User: How can a nanobody grip a mostly loop-built site where charged and greasy side chains sit side by side? The target is an IS110 family transposase from Candidatus Cardinium.

Target sequence: MKYIGIDIAKSSFVAACPQGEGYTTAIYTNDPDGIALFLAQLDKLFHHCVLEATGNYGALLVKMLLESEVSVSVVNPKQIKHFSRVMQYTTKTDKVDAKLIALYGSKMEPKPCTMPLESIQALNVNSGLSSPIRC

Starting nanobody: QVQLQESGGGLVQAGGSLRLSCAASGNTDGILKYGWYRQAPGKEREFVAAITLRGDTRYADSVKGRFTISRDNAKNTVYLQMNSLKPEDTAVYYCASLDDGYWGQGTQVTVSS

Computed backbone of the complex, before any changes:
Amino acid sequence: MKYIGIDIAKSSFVAACPQGEGYTTAIYTNDPDGIALFLAQLDKLFHHCVLEATGNYGALLVKMLLESEVSVSVVNPKQIKHFSRVMQYTTKTDKVDAKLIALYGSKMEPKPCTMPLESIQALNVNSGLSSPIRC
Amino acid sequence: QVQLQESGGGLVQAGGSLRLSCAASGNTDGILKYGWYRQAPGKEREFVAAITLRGDTRYADSVKGRFTISRDNAKNTVYLQMNSLKPEDTAVYYCASLDDGYWGQGTQVTVSS
């Protein structure tokens, strides 16, 4: 399982993908077109996305990841910050980045979000999945 | 918590068939993907097959065309139909929940020449 860290913002997000002993990063727009480009780079069997719970900015991405059957975890920001101190991750001024979130995923293996199986099986119709997703 | 229990392993002659089952119990809500892995003596555990909730499948090259993964969502059960078995297929076969990393205890498959 490869863990992908996502630093989500209102209009964009940064994804840190494992490559070799490090990470490569890319930026995507936080809208259906940007998320579709991101999804095209994923292996739904072996990639697991991780993001912080930051208001509603991640809601569309989490929905689209689950609809594509990609594993995704939404983690309390305080957990990421505590992890940063424990790991002595000192490359910035208190700001969490996508690489730290990816590292958190690989080390902590956070529980994935879930949604009702019938919602996933109904893809090709407008399913209204935002209410039943549990993270 | 999810519990995975494999069954259906055994001894079979080369060219024969076996069907493995993996029963999932406990909190199975939201499990999207199951897989089969195997481990032969002295080797690392290797991927065999995976299936998504919607029925998309993937196979290792070594088993493609001979093995078929399937699932019954109503029974929370995953199957591995193994045909044209070879001595090289001898291993302990493990069921896994790919979303959260739960593993079964494994079932032995032995293929005699």

Reply: It must satisfy charges and backbone groups while covering hydrophobic patches. Numbering each chain sequentially, the target offers Asp43, Lys44, Leu45, Phe46 and Glu69 in loops, Ser71 on a strand, and Leu117 and Ile120 on a helix. All structures and binding changes here are computed, not measured. Each trial is compared with the baseline, the best design so far.

User: What does p.Asp56Tyr do in the nanobody's CDR2?

Reply: Predicted affinity is higher, making this the baseline. Asp56 formed a salt bridge with the target's Lys44 but sat near its like-charged Glu69. Tyrosine lies against Lys44 and Leu45, so added packing and less repulsion probably outweigh the lost bridge.

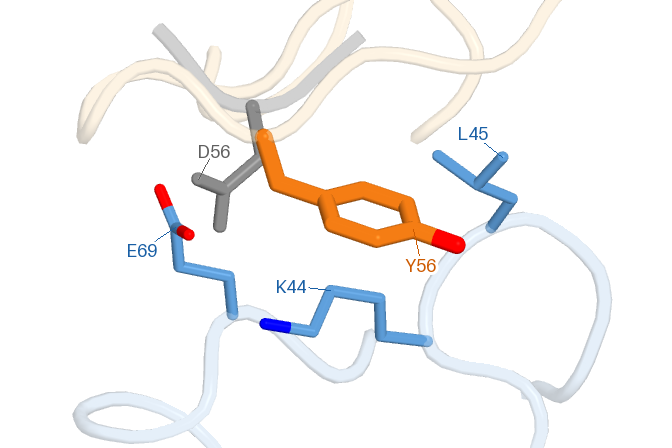
p.Asp56Tyr near the target's Lys44, Leu45 and Glu69, with the old side chain gray, the new orange and target residues blue. Only one of the repeated predictions is pictured each time, with dashes for its possible hydrogen bonds; only those that persist from model to model count as bonds in the text.

User: And p.Arg54Leu, in the same loop?

Reply: It ranks far lower, with no reliable pose. Arg54 hydrogen-bonded to the target's Glu67 backbone and Glu69, and touched Ile120. Branched, greasy leucine may fit this polar spot badly, though no contacts confirm that.

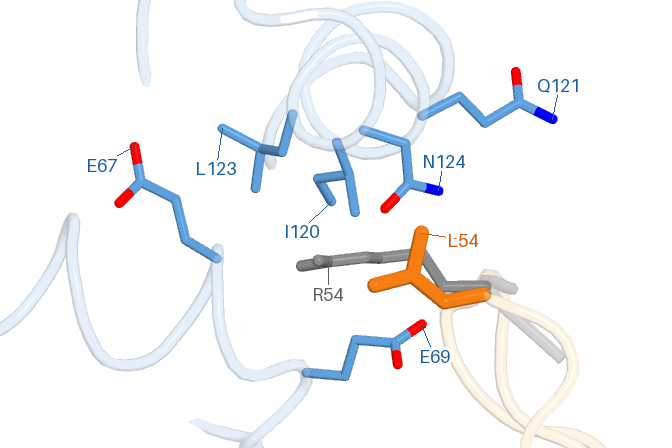
p.Arg54Leu laid onto the earlier pose, near the target's Glu67, Glu69 and Ile120.

User: What about p.Thr52Ser, also in CDR2?

Reply: The modelled interaction gets weaker. Serine keeps the hydrogen bond to the target's Glu69 but loses the packing against it, suggesting that threonine's methyl group matters.

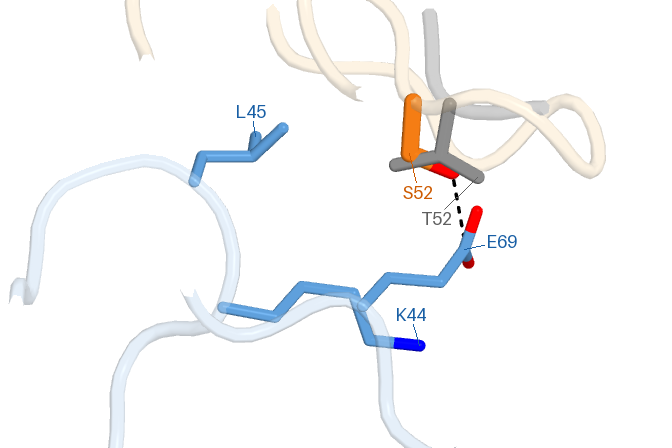
p.Thr52Ser near the target's Lys44, Leu45 and Glu69.

User: Further along CDR2, p.Arg58Met?

Reply: Predicted binding is much weaker, and no dependable pose emerges. Arg58 pairs with the target's Asp43 and rests on Leu45. Methionine is long but uncharged, so losing the salt bridge is the likely cause.

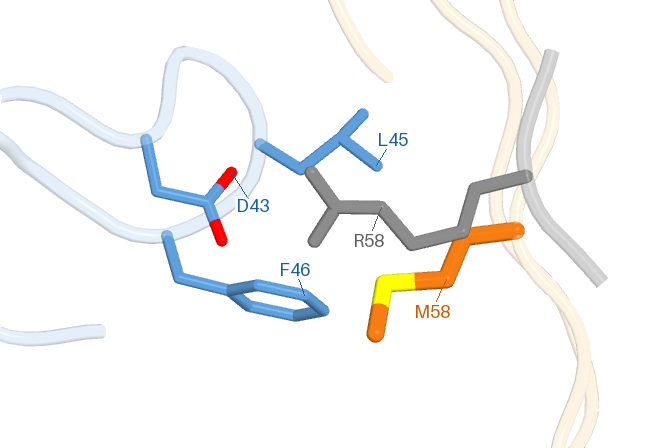
p.Arg58Met near the target's Asp43, Leu45 and Phe46.

User: How does p.Leu32Trp in CDR1 fare with p.Tyr56Ile?

Reply: The pair is far inferior by the score. Trp32 trades the target's Glu69 for Leu66, Thr114 and Met115, while Ile56 misses Leu45. The nanobody's CDR3 also loses contact with Ser71 and Pro112. Neither mutation can be blamed separately.

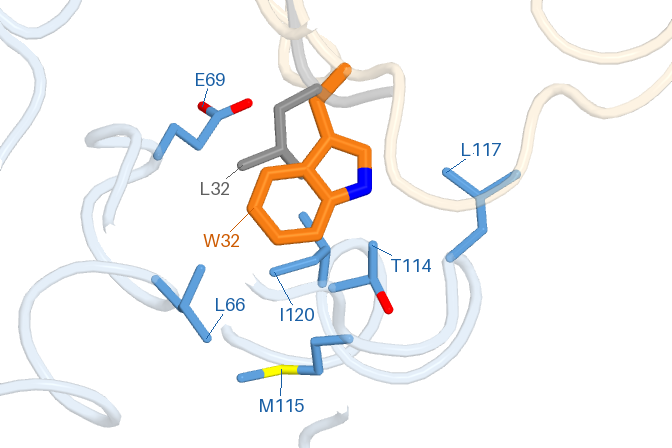
p.Leu32Trp near the target's Leu66, Thr114, Met115 and Ile120.

User: And p.Leu32Arg with p.Asp99Glu in CDR3?

Reply: The modelled interaction gets stronger, and both enter the baseline. Position 32 leaves the target's Glu69 and Ile120 for Thr114. The longer Glu99 keeps the hydrogen bond to the target's Ser71 and reaches Met1. The nanobody's Leu98 now meets Leu45 and Phe46, although its Lys33 loses some packing. This trial cannot divide the credit.

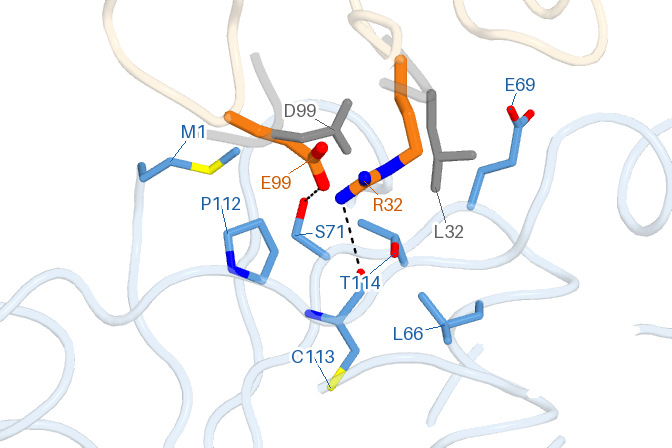
p.Leu32Arg and p.Asp99Glu near the target's Met1, Ser71 and Thr114.

User: What happens with p.Tyr56Ser?

Reply: Predicted affinity is lower. Serine hydrogen-bonds to the target's Lys44 but gives up the ring's packing on Lys44 and Leu45, apparently a poor exchange.

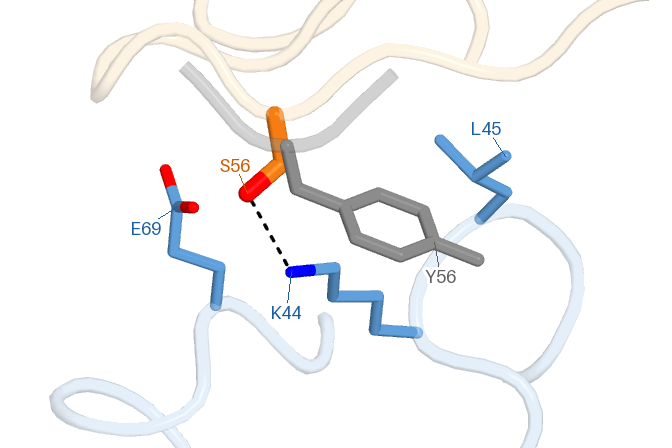
p.Tyr56Ser near the target's Lys44, Leu45 and Glu69.

User: What of p.Arg32Tyr together with p.Tyr56Asp?

Reply: That design ranks much lower. Tyr32 leaves the target's Thr114 for Ile120 and a hydrogen bond to the Met115 backbone. Asp56 regains the Lys44 salt bridge but again crowds Glu69 with like charge, and the nanobody's Glu99 loses its bond to Ser71. Aspartate was already the poorer choice at 56, so Tyr32's own effect is unclear.

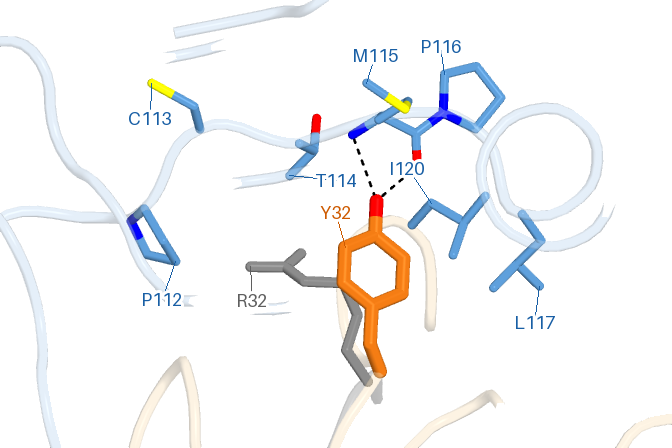
p.Arg32Tyr near the target's Thr114, Met115 and Ile120.

User: In CDR3, p.Leu98Arg?

Reply: Predicted binding is far weaker. Leu98 covered the target's Leu45 and Phe46, whereas arginine touches only Met1. A charged group probably suits that hydrophobic patch poorly.

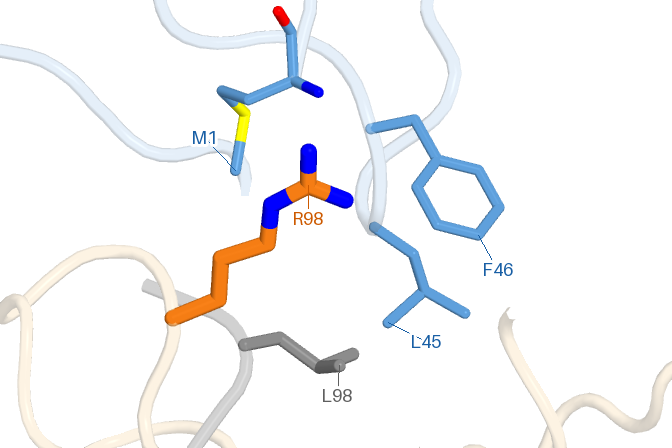
p.Leu98Arg near the target's Met1, Leu45 and Phe46.

User: Back in CDR2, p.Arg54Ala?

Reply: It is superior by the score and becomes the baseline. Alanine gives up arginine's contacts with the target's Glu67, Ile120, Leu123 and Asn124, keeping only its own backbone hydrogen bond to Glu69. Meanwhile, the nanobody's Arg32 gains a bond to the Met115 backbone. Perhaps a small residue lets the loops settle, which would also fit leucine's result.

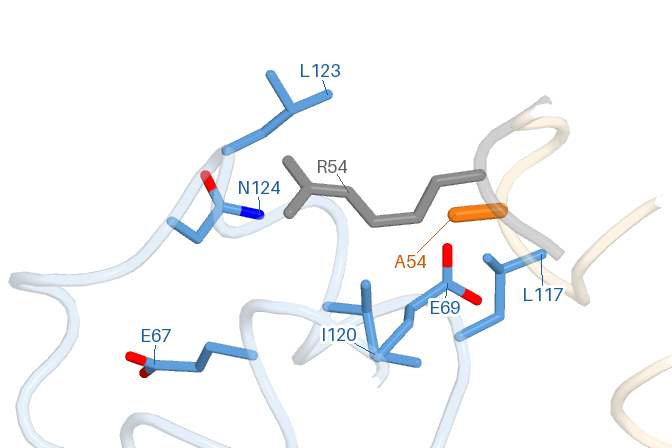
p.Arg54Ala near the target's Glu67, Glu69, Ile120 and Asn124.

User: How about p.Thr52Tyr?

Reply: The modelled interaction gets much weaker, with no trustworthy pose. Threonine both bonded to and packed against the target's Glu69, and a ring is probably too large for that space.

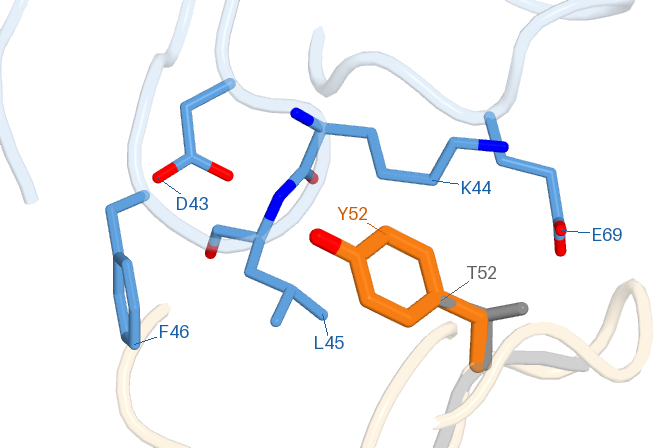
p.Thr52Tyr laid onto the earlier pose, near the target's Lys44, Leu45 and Glu69.

User: And p.Arg32Lys plus p.Thr52Arg?

Reply: Together they rank far lower, and the pose is uncertain. Lysine may miss arginine's bond to the target's Met115 backbone, or Arg52 may be too bulky beside Glu69 despite its opposite charge. The effects cannot be separated.

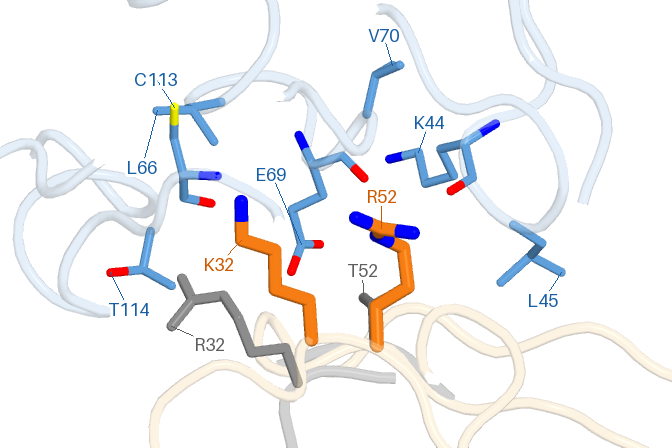
p.Arg32Lys and p.Thr52Arg laid onto the earlier pose, near the target's Glu69 and Thr114.

User: What does p.Arg32Leu do alone?

Reply: Predicted affinity is much lower. Leucine still touches the target's Thr114, but the hydrogen bond to the Met115 backbone disappears. This isolates arginine's value in the current baseline, plausibly as a long hydrogen-bond donor.

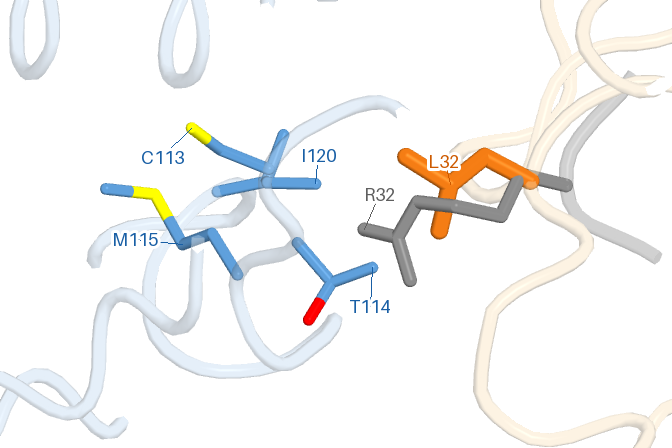
p.Arg32Leu near the target's Thr114, Met115 and Ile120.

User: What about p.Ala50Val with p.Leu53Ile, both in CDR2?

Reply: They are far inferior by the score, yielding no credible pose. Ala50 sat against the target's Leu45, while Leu53 touched Leu117 and bonded through its backbone to Glu69. Both replacements branch near the backbone and might crowd these contacts, but either could be responsible.

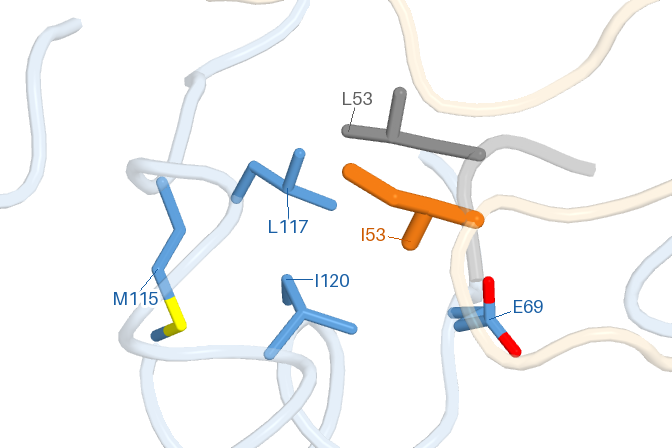
p.Leu53Ile near the target's Glu69, Leu117 and Ile120.

User: And p.Ala54Asn?

Reply: Predicted binding is weaker. Asparagine keeps the backbone bond to the target's Glu69 and adds packing there, while the nanobody's Arg32 switches its bond from the Met115 backbone to that of Cys113. That shift may be the cost of extra bulk.

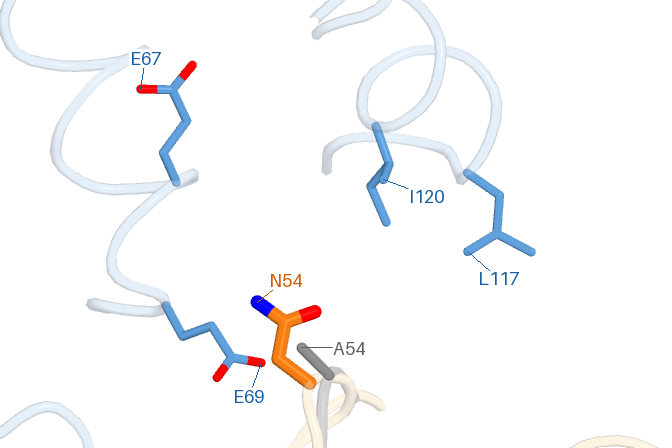
p.Ala54Asn near the target's Glu67, Glu69 and Ile120.

User: What does p.Tyr56Phe change?

Reply: Predicted affinity is about the same, so tyrosine stays. Phenylalanine covers the target's Lys44 and Leu45 too, suggesting that the ring matters more than the hydroxyl.

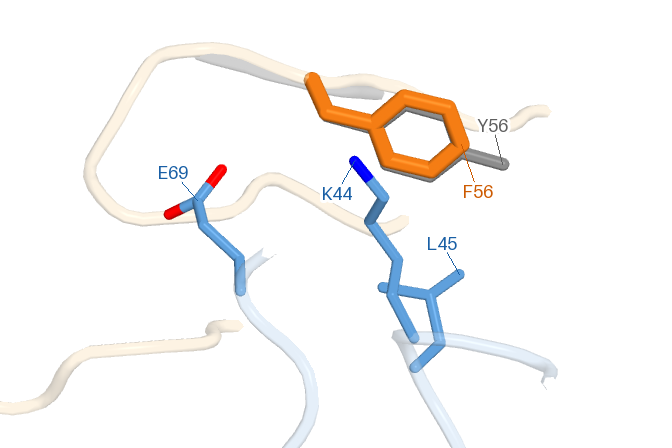
p.Tyr56Phe near the target's Lys44, Leu45 and Glu69.

User: Which design is best overall?

Reply: The one carrying p.Leu32Arg, p.Arg54Ala, p.Asp56Tyr and p.Asp99Glu. It ranks far higher than the start, and its interface is confidently predicted.

Final nanobody: QVQLQESGGGLVQAGGSLRLSCAASGNTDGIRKYGWYRQAPGKEREFVAAITLAGYTRYADSVKGRFTISRDNAKNTVYLQMNSLKPEDTAVYYCASLEDGYWGQGTQVTVSS

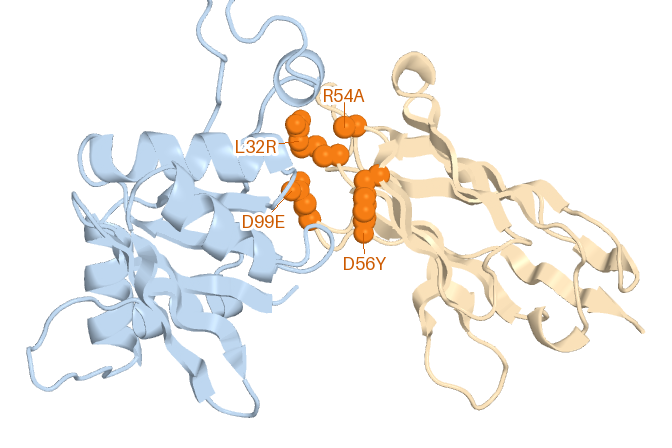
The final complex, with the target pale blue, the nanobody pale orange and side chains that differ from the start as orange spheres.

User: So what does this target want from a binder?

Reply: The predictions favor an aromatic ring at nanobody position 56 over the target's Lys44 and Leu45, Arg58 paired with Asp43, and hydrophobic Leu98 on Leu45 and Phe46. Around the target's Glu69 they favor Thr52, a small Ala54, and backbone hydrogen bonds from positions 53 and 54. Arg32 reaches the Met115 backbone. The nanobody's Lys33, Phe47, Ala50, Leu53 and Glu99 complete the interface, though none was tested alone.

They disfavor aspartate or serine at 56, losing the charge at 58, arginine at 98, leucine at 32 or 54, and either shrinking or enlarging Thr52.